Tuning a nanobody against a four-helix bundle

The target, a four-helix bundle protein from Flavobacteriaceae: MTIQRFEDLKVWQKSQDLAVLIYKQFRDSKDFGFREQITRASVSISNNIAEGFERSSNADFKRFLYFSLASNSELRSMFYLAQSL

The starting binder, a nanobody: QVQLVESGGGLVQAGGSLRLSCAASRSTFSILNMGWYRQAPGKQRELVADIFDDGIIFYADSVKGRFTIARDNAKNTAYLQMNSLKPEDTAVYYCNARRRRDYTDELWGQGTQVTVSS

Predicted structure:
Amino acid sequence: MTIQRFEDLKVWQKSQDLAVLIYKQFRDSKDFGFREQITRASVSISNNIAEGFERSSNADFKRFLYFSLASNSELRSMFYLAQSL
Amino acid sequence: QVQLVESGGGLVQAGGSLRLSCAASRSTFSILNMGWYRQAPGKQRELVADIFDDGIIFYADSVKGRFTIARDNAKNTAYLQMNSLKPEDTAVYYCNARRRRDYTDELWGQGTQVTVSS
């Protein structure tokens, strides 16, 4: 199967599933600042994958994947904080 | 507001060197990455180099071995050393950065002209 669209990337699909779960988990949260940050972090993972896929150079694609990894690390950090509260 | 202040462009003969700098001012968050894109007339803007706050670096293939990027995290400043310049390096060079936790908004400098004469 030839990958012609970012929607066909399994890593993108899984990152979208994760964002949906984060939105559902925090939909009714009254901590609006935390909710805003954790949902933005979750969406950024998949959005950077998608944007990187559309870049014309391999180096730029890898750079966007690194943005995505940074967002994933932030999401994990925020999840540990949420568990502690 | 965070602003990117660029300097260091100019005119140089082929084989020469230039050093670009880009400083991020007034940021309340750490700067995740700092780097450059360039755009020559009639061409797409392309990545040149980028350096992250943990020291990870990306270079375009066309500049590897000739350009070196570095940053001073204490000053929120990045430097691009451009050696062995070629006429095809002629372009407007734009500083680019993101703050950590500002995932979709890129910061762009105003651009600096680099002209390499043969």
């Amino acid at each position: 199967m030839t990958i012609q669209r970012f929607e066909d990337l399994k890593v993108w699909q899984k990152s979208q599933d994760l964002a949906v779960l984060i939105y559902k988990q925090f939909r009714d949260s009254k901590d609006f600042g935390f909710r805003e940050q954790i949902t933005r972090a979750s969406v950024s993972i998949s959005n950077n994958i998608a944007e990187g896929f559309e870049r014309s150079s391999n180096a730029d694609f890898k750079r966007f994947l690194y943005f995505s990894l940074a967002s994933n690390s932030e999401l994990r950090s925020m999840f540990y904080l949420a568990q502690s509260l | 507001q965070v602003q990117l202040v660029e300097s260091g462009g100019g005119l140089v003969q082929a084989g020469g060197s230039l050093r670009l700098s880009c400083a991020a001012s007034r940021s309340t968050f750490s700067i995740l990455n700092m780097g450059w894109y360039r755009q020559a007339p009639g061409k797409q803007r392309e990545l040149v180099a980028d350096i992250f706050d943990d020291g990870i670096i990306f270079y375009a293939d066309s500049v590897k071995g000739r350009f070196t990027i570095a940053r001073d995290n204490a000053k929120n400043t990045a430097y691009l050393q451009m050696n062995s310049l070629k006429p095809e390096d002629t372009a407007v060079y734009y500083c680019n950065a993101r703050r950590r936790r500002d995932y979709t908004d890129e910061l762009w400098g105003q651009g600096t002209q680099v002209t390499v004469s043969s």

The site is mostly helical. The nanobody's CDR1, CDR2 and framework gather around target Arg63, Tyr66 and Phe67, while CDR3 reaches toward target Arg40, Ser44 and Glu74. Numbering is sequential along each chain, with no antibody scheme. All structures and binding effects here come from computation, not measurement. Every mutation is in the binder, and each mutant is compared with the parent sequence, the best design so far.

Is the p.Asn96Asp, p.Tyr103Met mutant predicted to be better, worse or a tie?

Result: About a tie, so the parent sequence stays. In CDR3, Asp96 turns a hydrogen bond with target Arg63 into a salt bridge, and binder Glu106 also pairs with that arginine. Met103 still lies against target Ser71 and Glu74 but loses tyrosine's hydrogen bond to Glu74. Gains and losses may cancel.

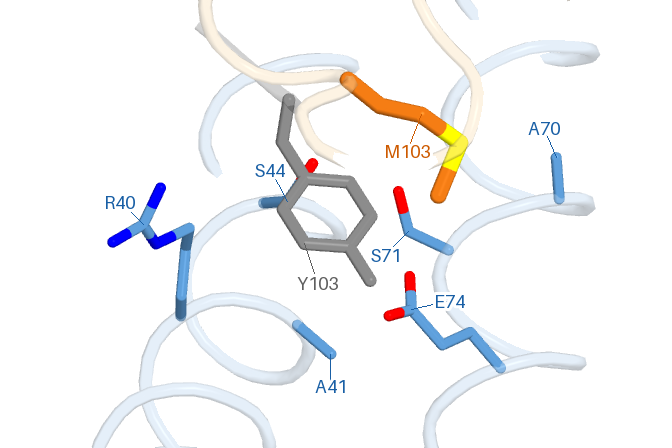
p.Tyr103Met near target Ser44, Ser71 and Glu74, with the old side chain gray, the new one orange and target residues blue. These views use one predicted model apiece and draw its polar contacts as dashes; the text goes by what most predictions agree on, which may be fewer bonds.

Is p.Tyr103Met alone likely to gain or lose affinity?

Result: Likely to lose a great deal, with no reliable binding pose. Tyr103 spans target Ala41, Ser44, Ser71 and Glu74, and flexible methionine has neither its ring nor its hydroxyl. This suggests Asp96 was compensating in the previous mutant.

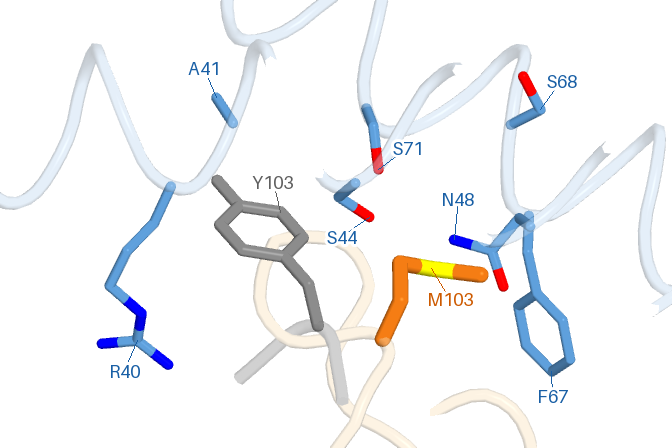
p.Tyr103Met overlaid on the parent's pose, near target Arg40, Ser44 and Ser71.

Is p.Asp102Trp bad news for predicted binding?

Result: Yes, very bad news. CDR3's Asp102 forms a salt bridge with target Arg40, and with tryptophan there no convincing complex emerges. The added bulk, the lost charge or both could be responsible.

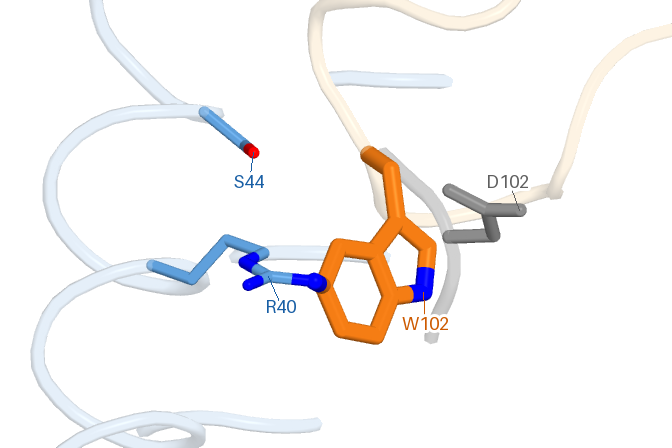
p.Asp102Trp beside target Arg40 and Ser44.

Is p.Asn33Arg predicted to strengthen or weaken binding?

Result: Predicted to weaken it sharply, leaving the pose uncertain. Asn33 in CDR1 rests against target Phe67. A long, positive side chain may fit poorly there, so close to target Arg63.

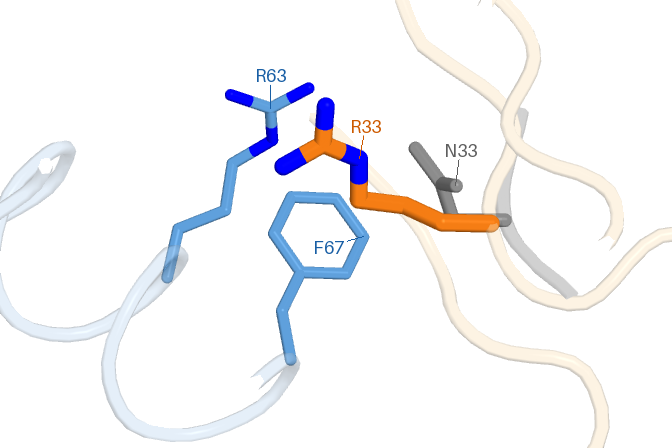
p.Asn33Arg overlaid on the parent's pose, near target Arg63 and Phe67.

Do p.Asn33Ser, p.Arg101Tyr and p.Thr104Pro together weaken or strengthen the modelled association?

Result: They do neither, and none is kept. Ser33 only grazes target Phe67. In CDR3, Tyr101 settles against target Glu74, which arginine merely brushed, while position 104 still makes no lasting contact. Binder Asp54 also lets go of target Tyr66, perhaps offsetting any gain.

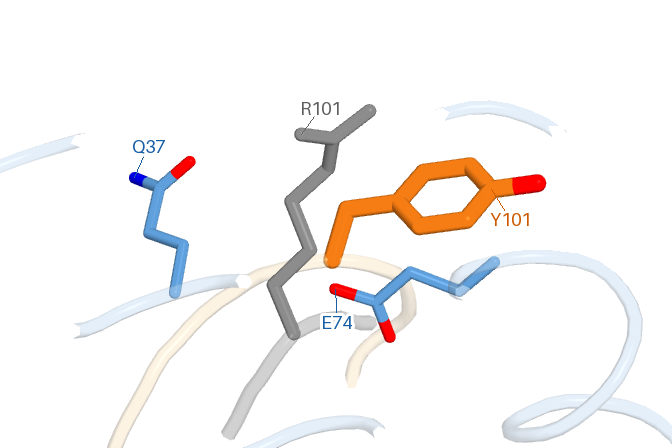
p.Arg101Tyr near target Gln37 and Glu74.

Weaker or stronger in prediction: the binder with p.Leu32Phe and p.Ile56Asn?

Result: Much weaker, with no dependable pose. Leu32 in CDR1 sits against target Phe67 and Ala70, and Ile56 in CDR2 against target Tyr66. Enlarging one and making the other polar could each spoil hydrophobic packing, but their effects can't be separated.

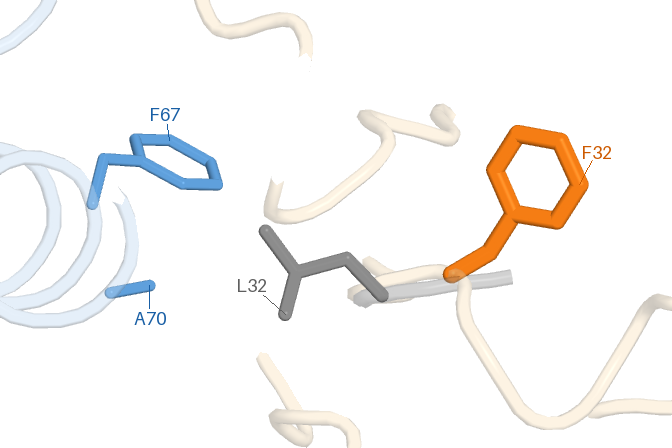
p.Leu32Phe overlaid on the parent's pose, near target Phe67 and Ala70.

Should p.Phe52Tyr be tagged better, worse or a tie?

Result: Far worse in prediction, with no credible pose. Phe52 in CDR2 nestles among target Arg63, Tyr66 and Phe67. Tyrosine adds only a hydroxyl, so this spot may lack room or a hydrogen-bond partner for it.

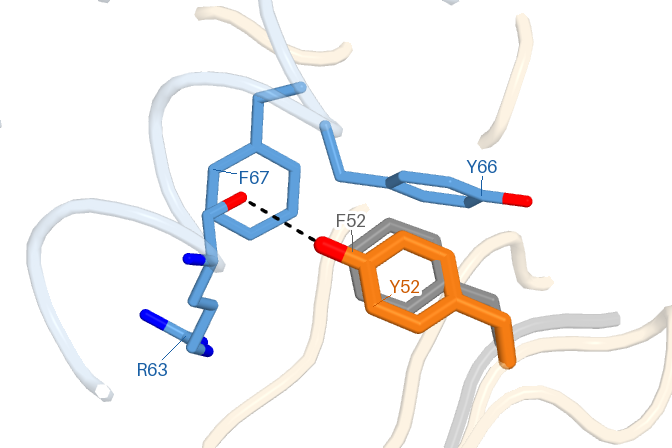
p.Phe52Tyr among target Arg63, Tyr66 and Phe67.

Is p.Asn33Asp likely to gain or lose affinity?

Result: Likely to lose heavily, and the pose is again unresolved. Aspartate is about the size of asparagine, so charge is the likelier problem. With arginine also disfavored, this spot against target Phe67 seems to prefer a neutral residue.

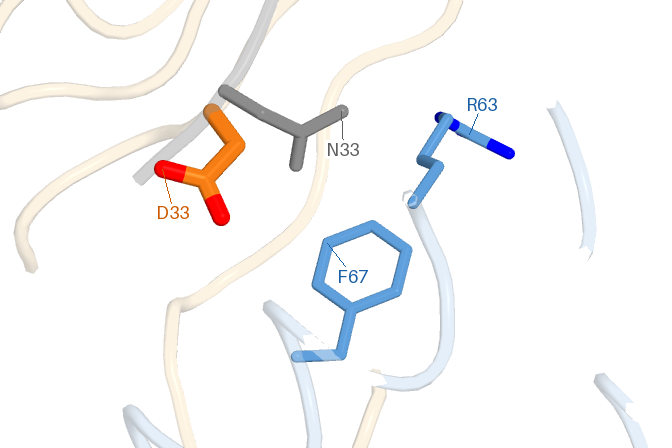
p.Asn33Asp overlaid on the parent's pose, near target Arg63 and Phe67.

Are p.Asn33Ser and p.Glu106Trp together bad news for predicted binding?

Result: No, they're good news, and this mutant becomes the parent sequence. Ser33 keeps the contact with target Phe67. In CDR3, Glu106 sat near the like charge of target Glu51, whereas Trp106 lies against target Phe64 and Phe67. Trading repulsion for aromatic packing plausibly helps, though neither mutation is tested alone. Binder Arg98 loses its hydrogen bond to target Asn48.

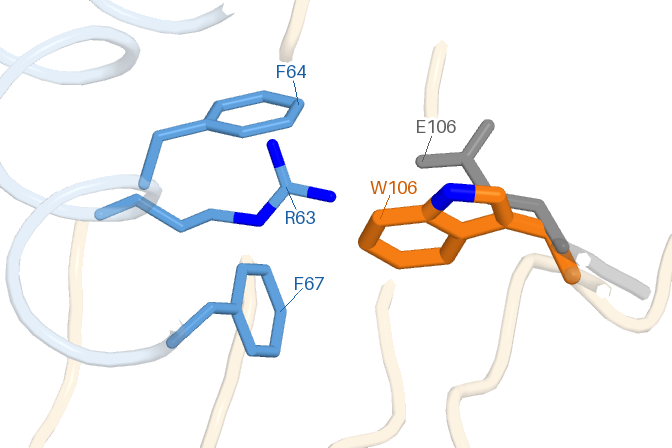
p.Glu106Trp beside target Arg63, Phe64 and Phe67.

Are p.Leu32Ile and p.Phe52Leu predicted to strengthen or weaken binding?

Result: Predicted to weaken it. Ile32 still meets target Phe67, but Leu52 reaches only target Tyr66 and Phe67, losing Arg63. Binder Tyr103 slips off target Arg40 and Ala41, although binder Arg98 regains its hydrogen bond. The missing ring at 52 is a reasonable, unproven suspect.

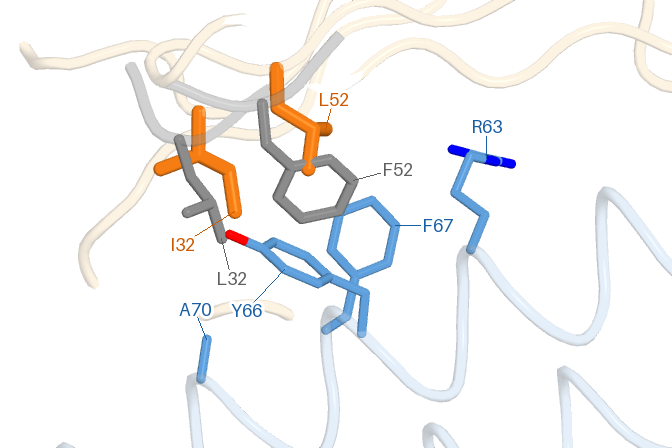
p.Phe52Leu and p.Leu32Ile near target Arg63, Tyr66, Phe67 and Ala70.

Does p.Phe58Leu weaken or strengthen the modelled association?

Result: It strengthens it and is carried forward. Leu58 in CDR2 touches target Lys62, Arg63 and Tyr66, just as phenylalanine did. Nearby, binder Ser33 trades its contact with target Phe67 for a hydrogen bond to Arg63, and binder Arg101 settles against target Glu74. The smaller side chain may let the interface seat more comfortably.

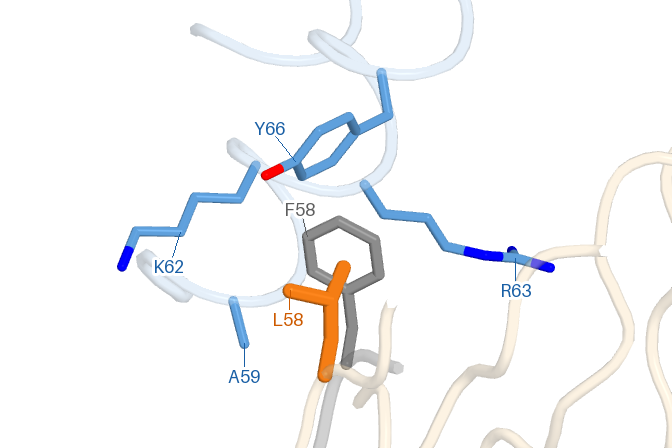
p.Phe58Leu beside target Lys62, Arg63 and Tyr66.

Weaker or stronger in prediction: the binder with p.Asn96Asp, p.Asp102Ser and p.Asp105Glu?

Result: Stronger, and all three join the parent sequence. Asp96 again replaces a hydrogen bond with a salt bridge to target Arg63. Positions 102 and 105 make no stable contact before or after, as Asp102 has already left target Arg40. Elsewhere in CDR3, Arg100 pairs with target Glu74 and Arg98 bonds to target Asn48, while Trp106 leaves target Phe67. Better charge matching is a plausible cause, but the credit belongs to the set.

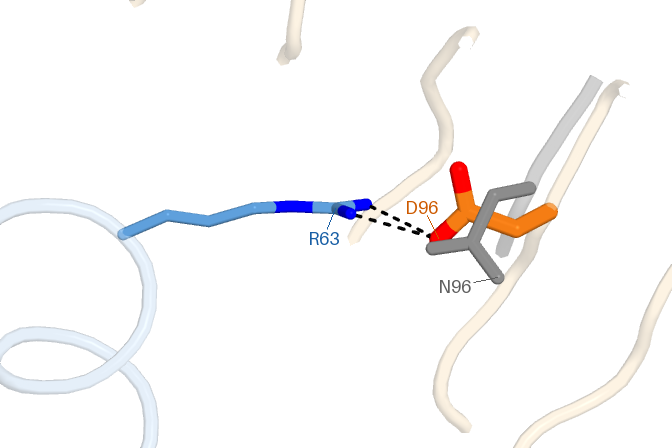
p.Asn96Asp beside target Arg63.

Is the p.Arg101Lys, p.Tyr103Met mutant predicted to be better, worse or a tie?

Result: Worse. Lys101 loses arginine's faint contacts with target Gln37 and Glu74. Met103 keeps only target Ser44 from tyrosine's broad footprint, and binder Arg100 loses its salt bridge to Glu74. This end of CDR3 appears to loosen.

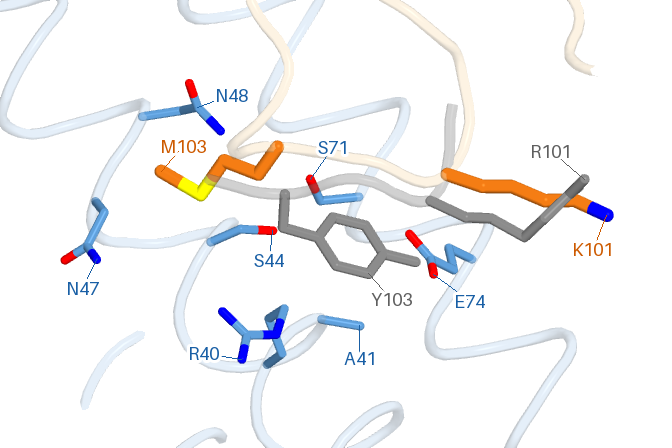
p.Tyr103Met and p.Arg101Lys near target Arg40, Ser44, Ser71 and Glu74.

Is the p.Asp54His, p.Arg101Lys, p.Tyr103Met mutant likely to gain or lose affinity?

Result: Likely neither, and the parent sequence stays. Lys101 skims target Glu74, Met103 rests only on target Arg40, and binder Arg100's salt bridge goes. Binder Ser102 gains hydrogen bonds to target Ser71 and Glu74, which may compensate. Position 54 in CDR2 has no lasting contact either way, so the contacts don't explain how histidine offsets the other two mutations.

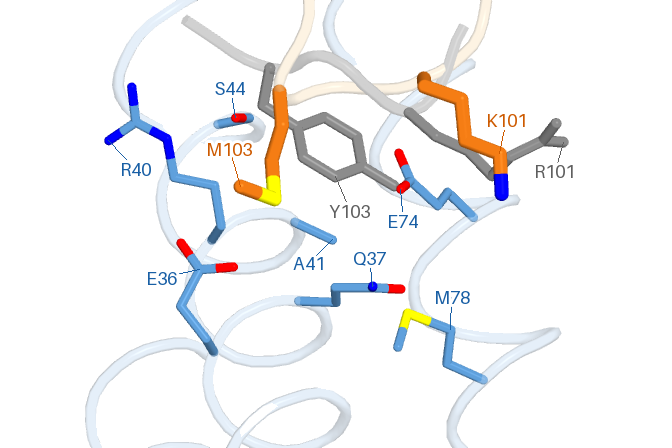
p.Tyr103Met and p.Arg101Lys near target Gln37, Arg40 and Glu74.

Is p.Arg101Lys alone bad news for predicted binding?

Result: Yes, it's bad news. Lysine keeps the charge and a glancing contact with target Glu74, while binder Tyr103 loses touch with target Ser71. Such small shifts don't clearly explain the drop.

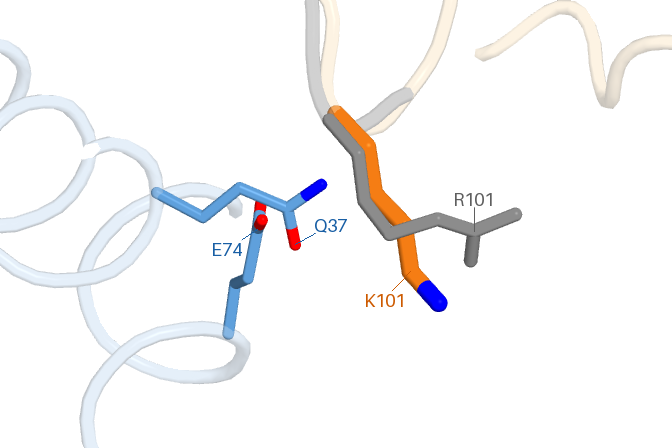
p.Arg101Lys near target Gln37 and Glu74.

Is p.Tyr103Met, alone on the current parent sequence, predicted to strengthen or weaken binding?

Result: Predicted to weaken it. Methionine only brushes target Ser44, Asn48 and Ser71. Both the tyrosine's hydrogen bond and binder Arg100's salt bridge to target Glu74 disappear, suggesting that the ring helps hold the loop in place.

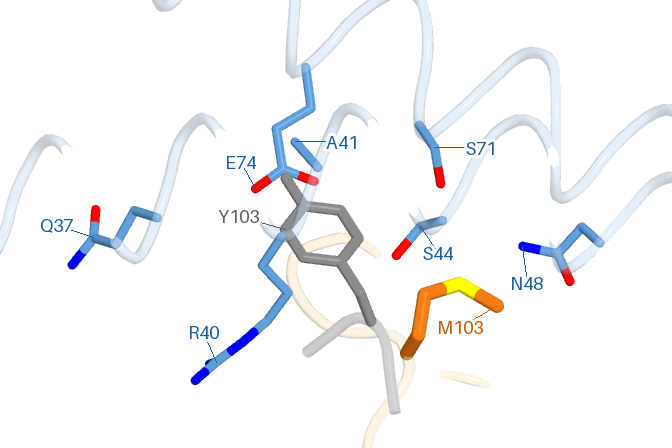
p.Tyr103Met near target Arg40, Ser44, Asn48, Ser71 and Glu74.

Does p.Ile56Asp weaken or strengthen the modelled association?

Result: It weakens it. Asp56 stays against target Tyr66 and even adds a hydrogen bond, which may not repay the cost of stripping water from a charge. In CDR3, Ser102 gains bonds to target Glu74, but Arg100 loses its salt bridge and Tyr103 leaves target Ala41 and Ser44.

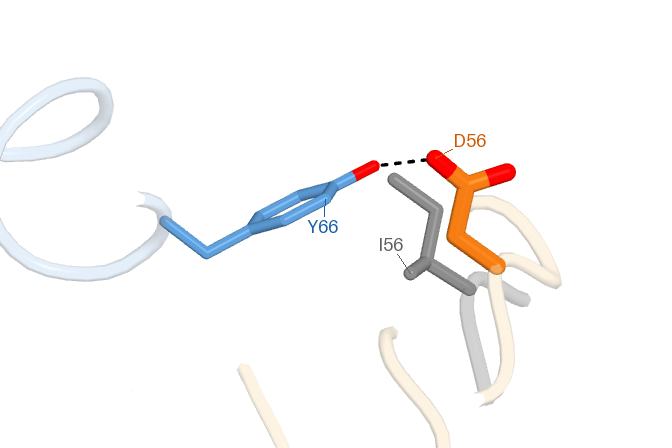
p.Ile56Asp beside target Tyr66.

The best design overall carries p.Asn33Ser, p.Phe58Leu, p.Asn96Asp, p.Asp102Ser, p.Asp105Glu and p.Glu106Trp. It is predicted to bind far better than the start, with moderate confidence in the modelled interface.

Its sequence: QVQLVESGGGLVQAGGSLRLSCAASRSTFSILSMGWYRQAPGKQRELVADIFDDGIILYADSVKGRFTIARDNAKNTAYLQMNSLKPEDTAVYYCDARRRRSYTEWLWGQGTQVTVSS

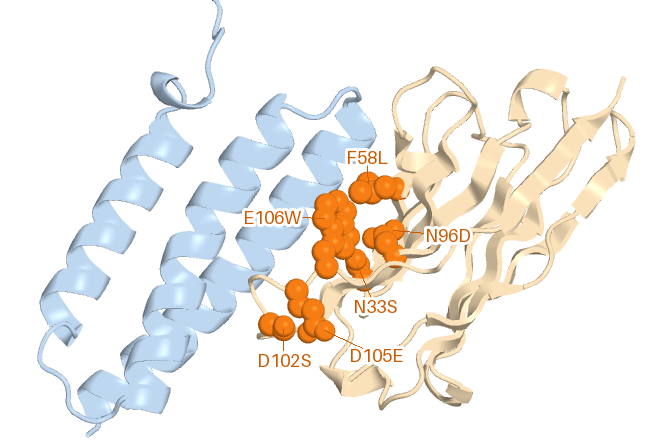
The final complex, with the target pale blue, the binder pale orange and side chains that differ from the start as orange spheres.

So what does this target want? The predictions favor surrounding its Arg63 with acidic and hydrogen-bonding partners: binder Asp50, Asp96, Ser33 and framework Tyr37, with Leu47 alongside. They favor hydrophobic cover for the target's Phe64, Tyr66 and Phe67, supplied by binder Leu32, Phe52, Ile56, Leu58 and Trp106, with leucine preferred over phenylalanine at 58. In CDR3 they favor Tyr103 stretching from target Arg40 to Glu74, Arg100 pairing with Glu74, and Arg98 bonding to target Asn48.

On the binder, the predictions argue against charge at 33, tyrosine at 52, polar replacements at 56, lysine at 101, tryptophan at 102 and methionine at 103.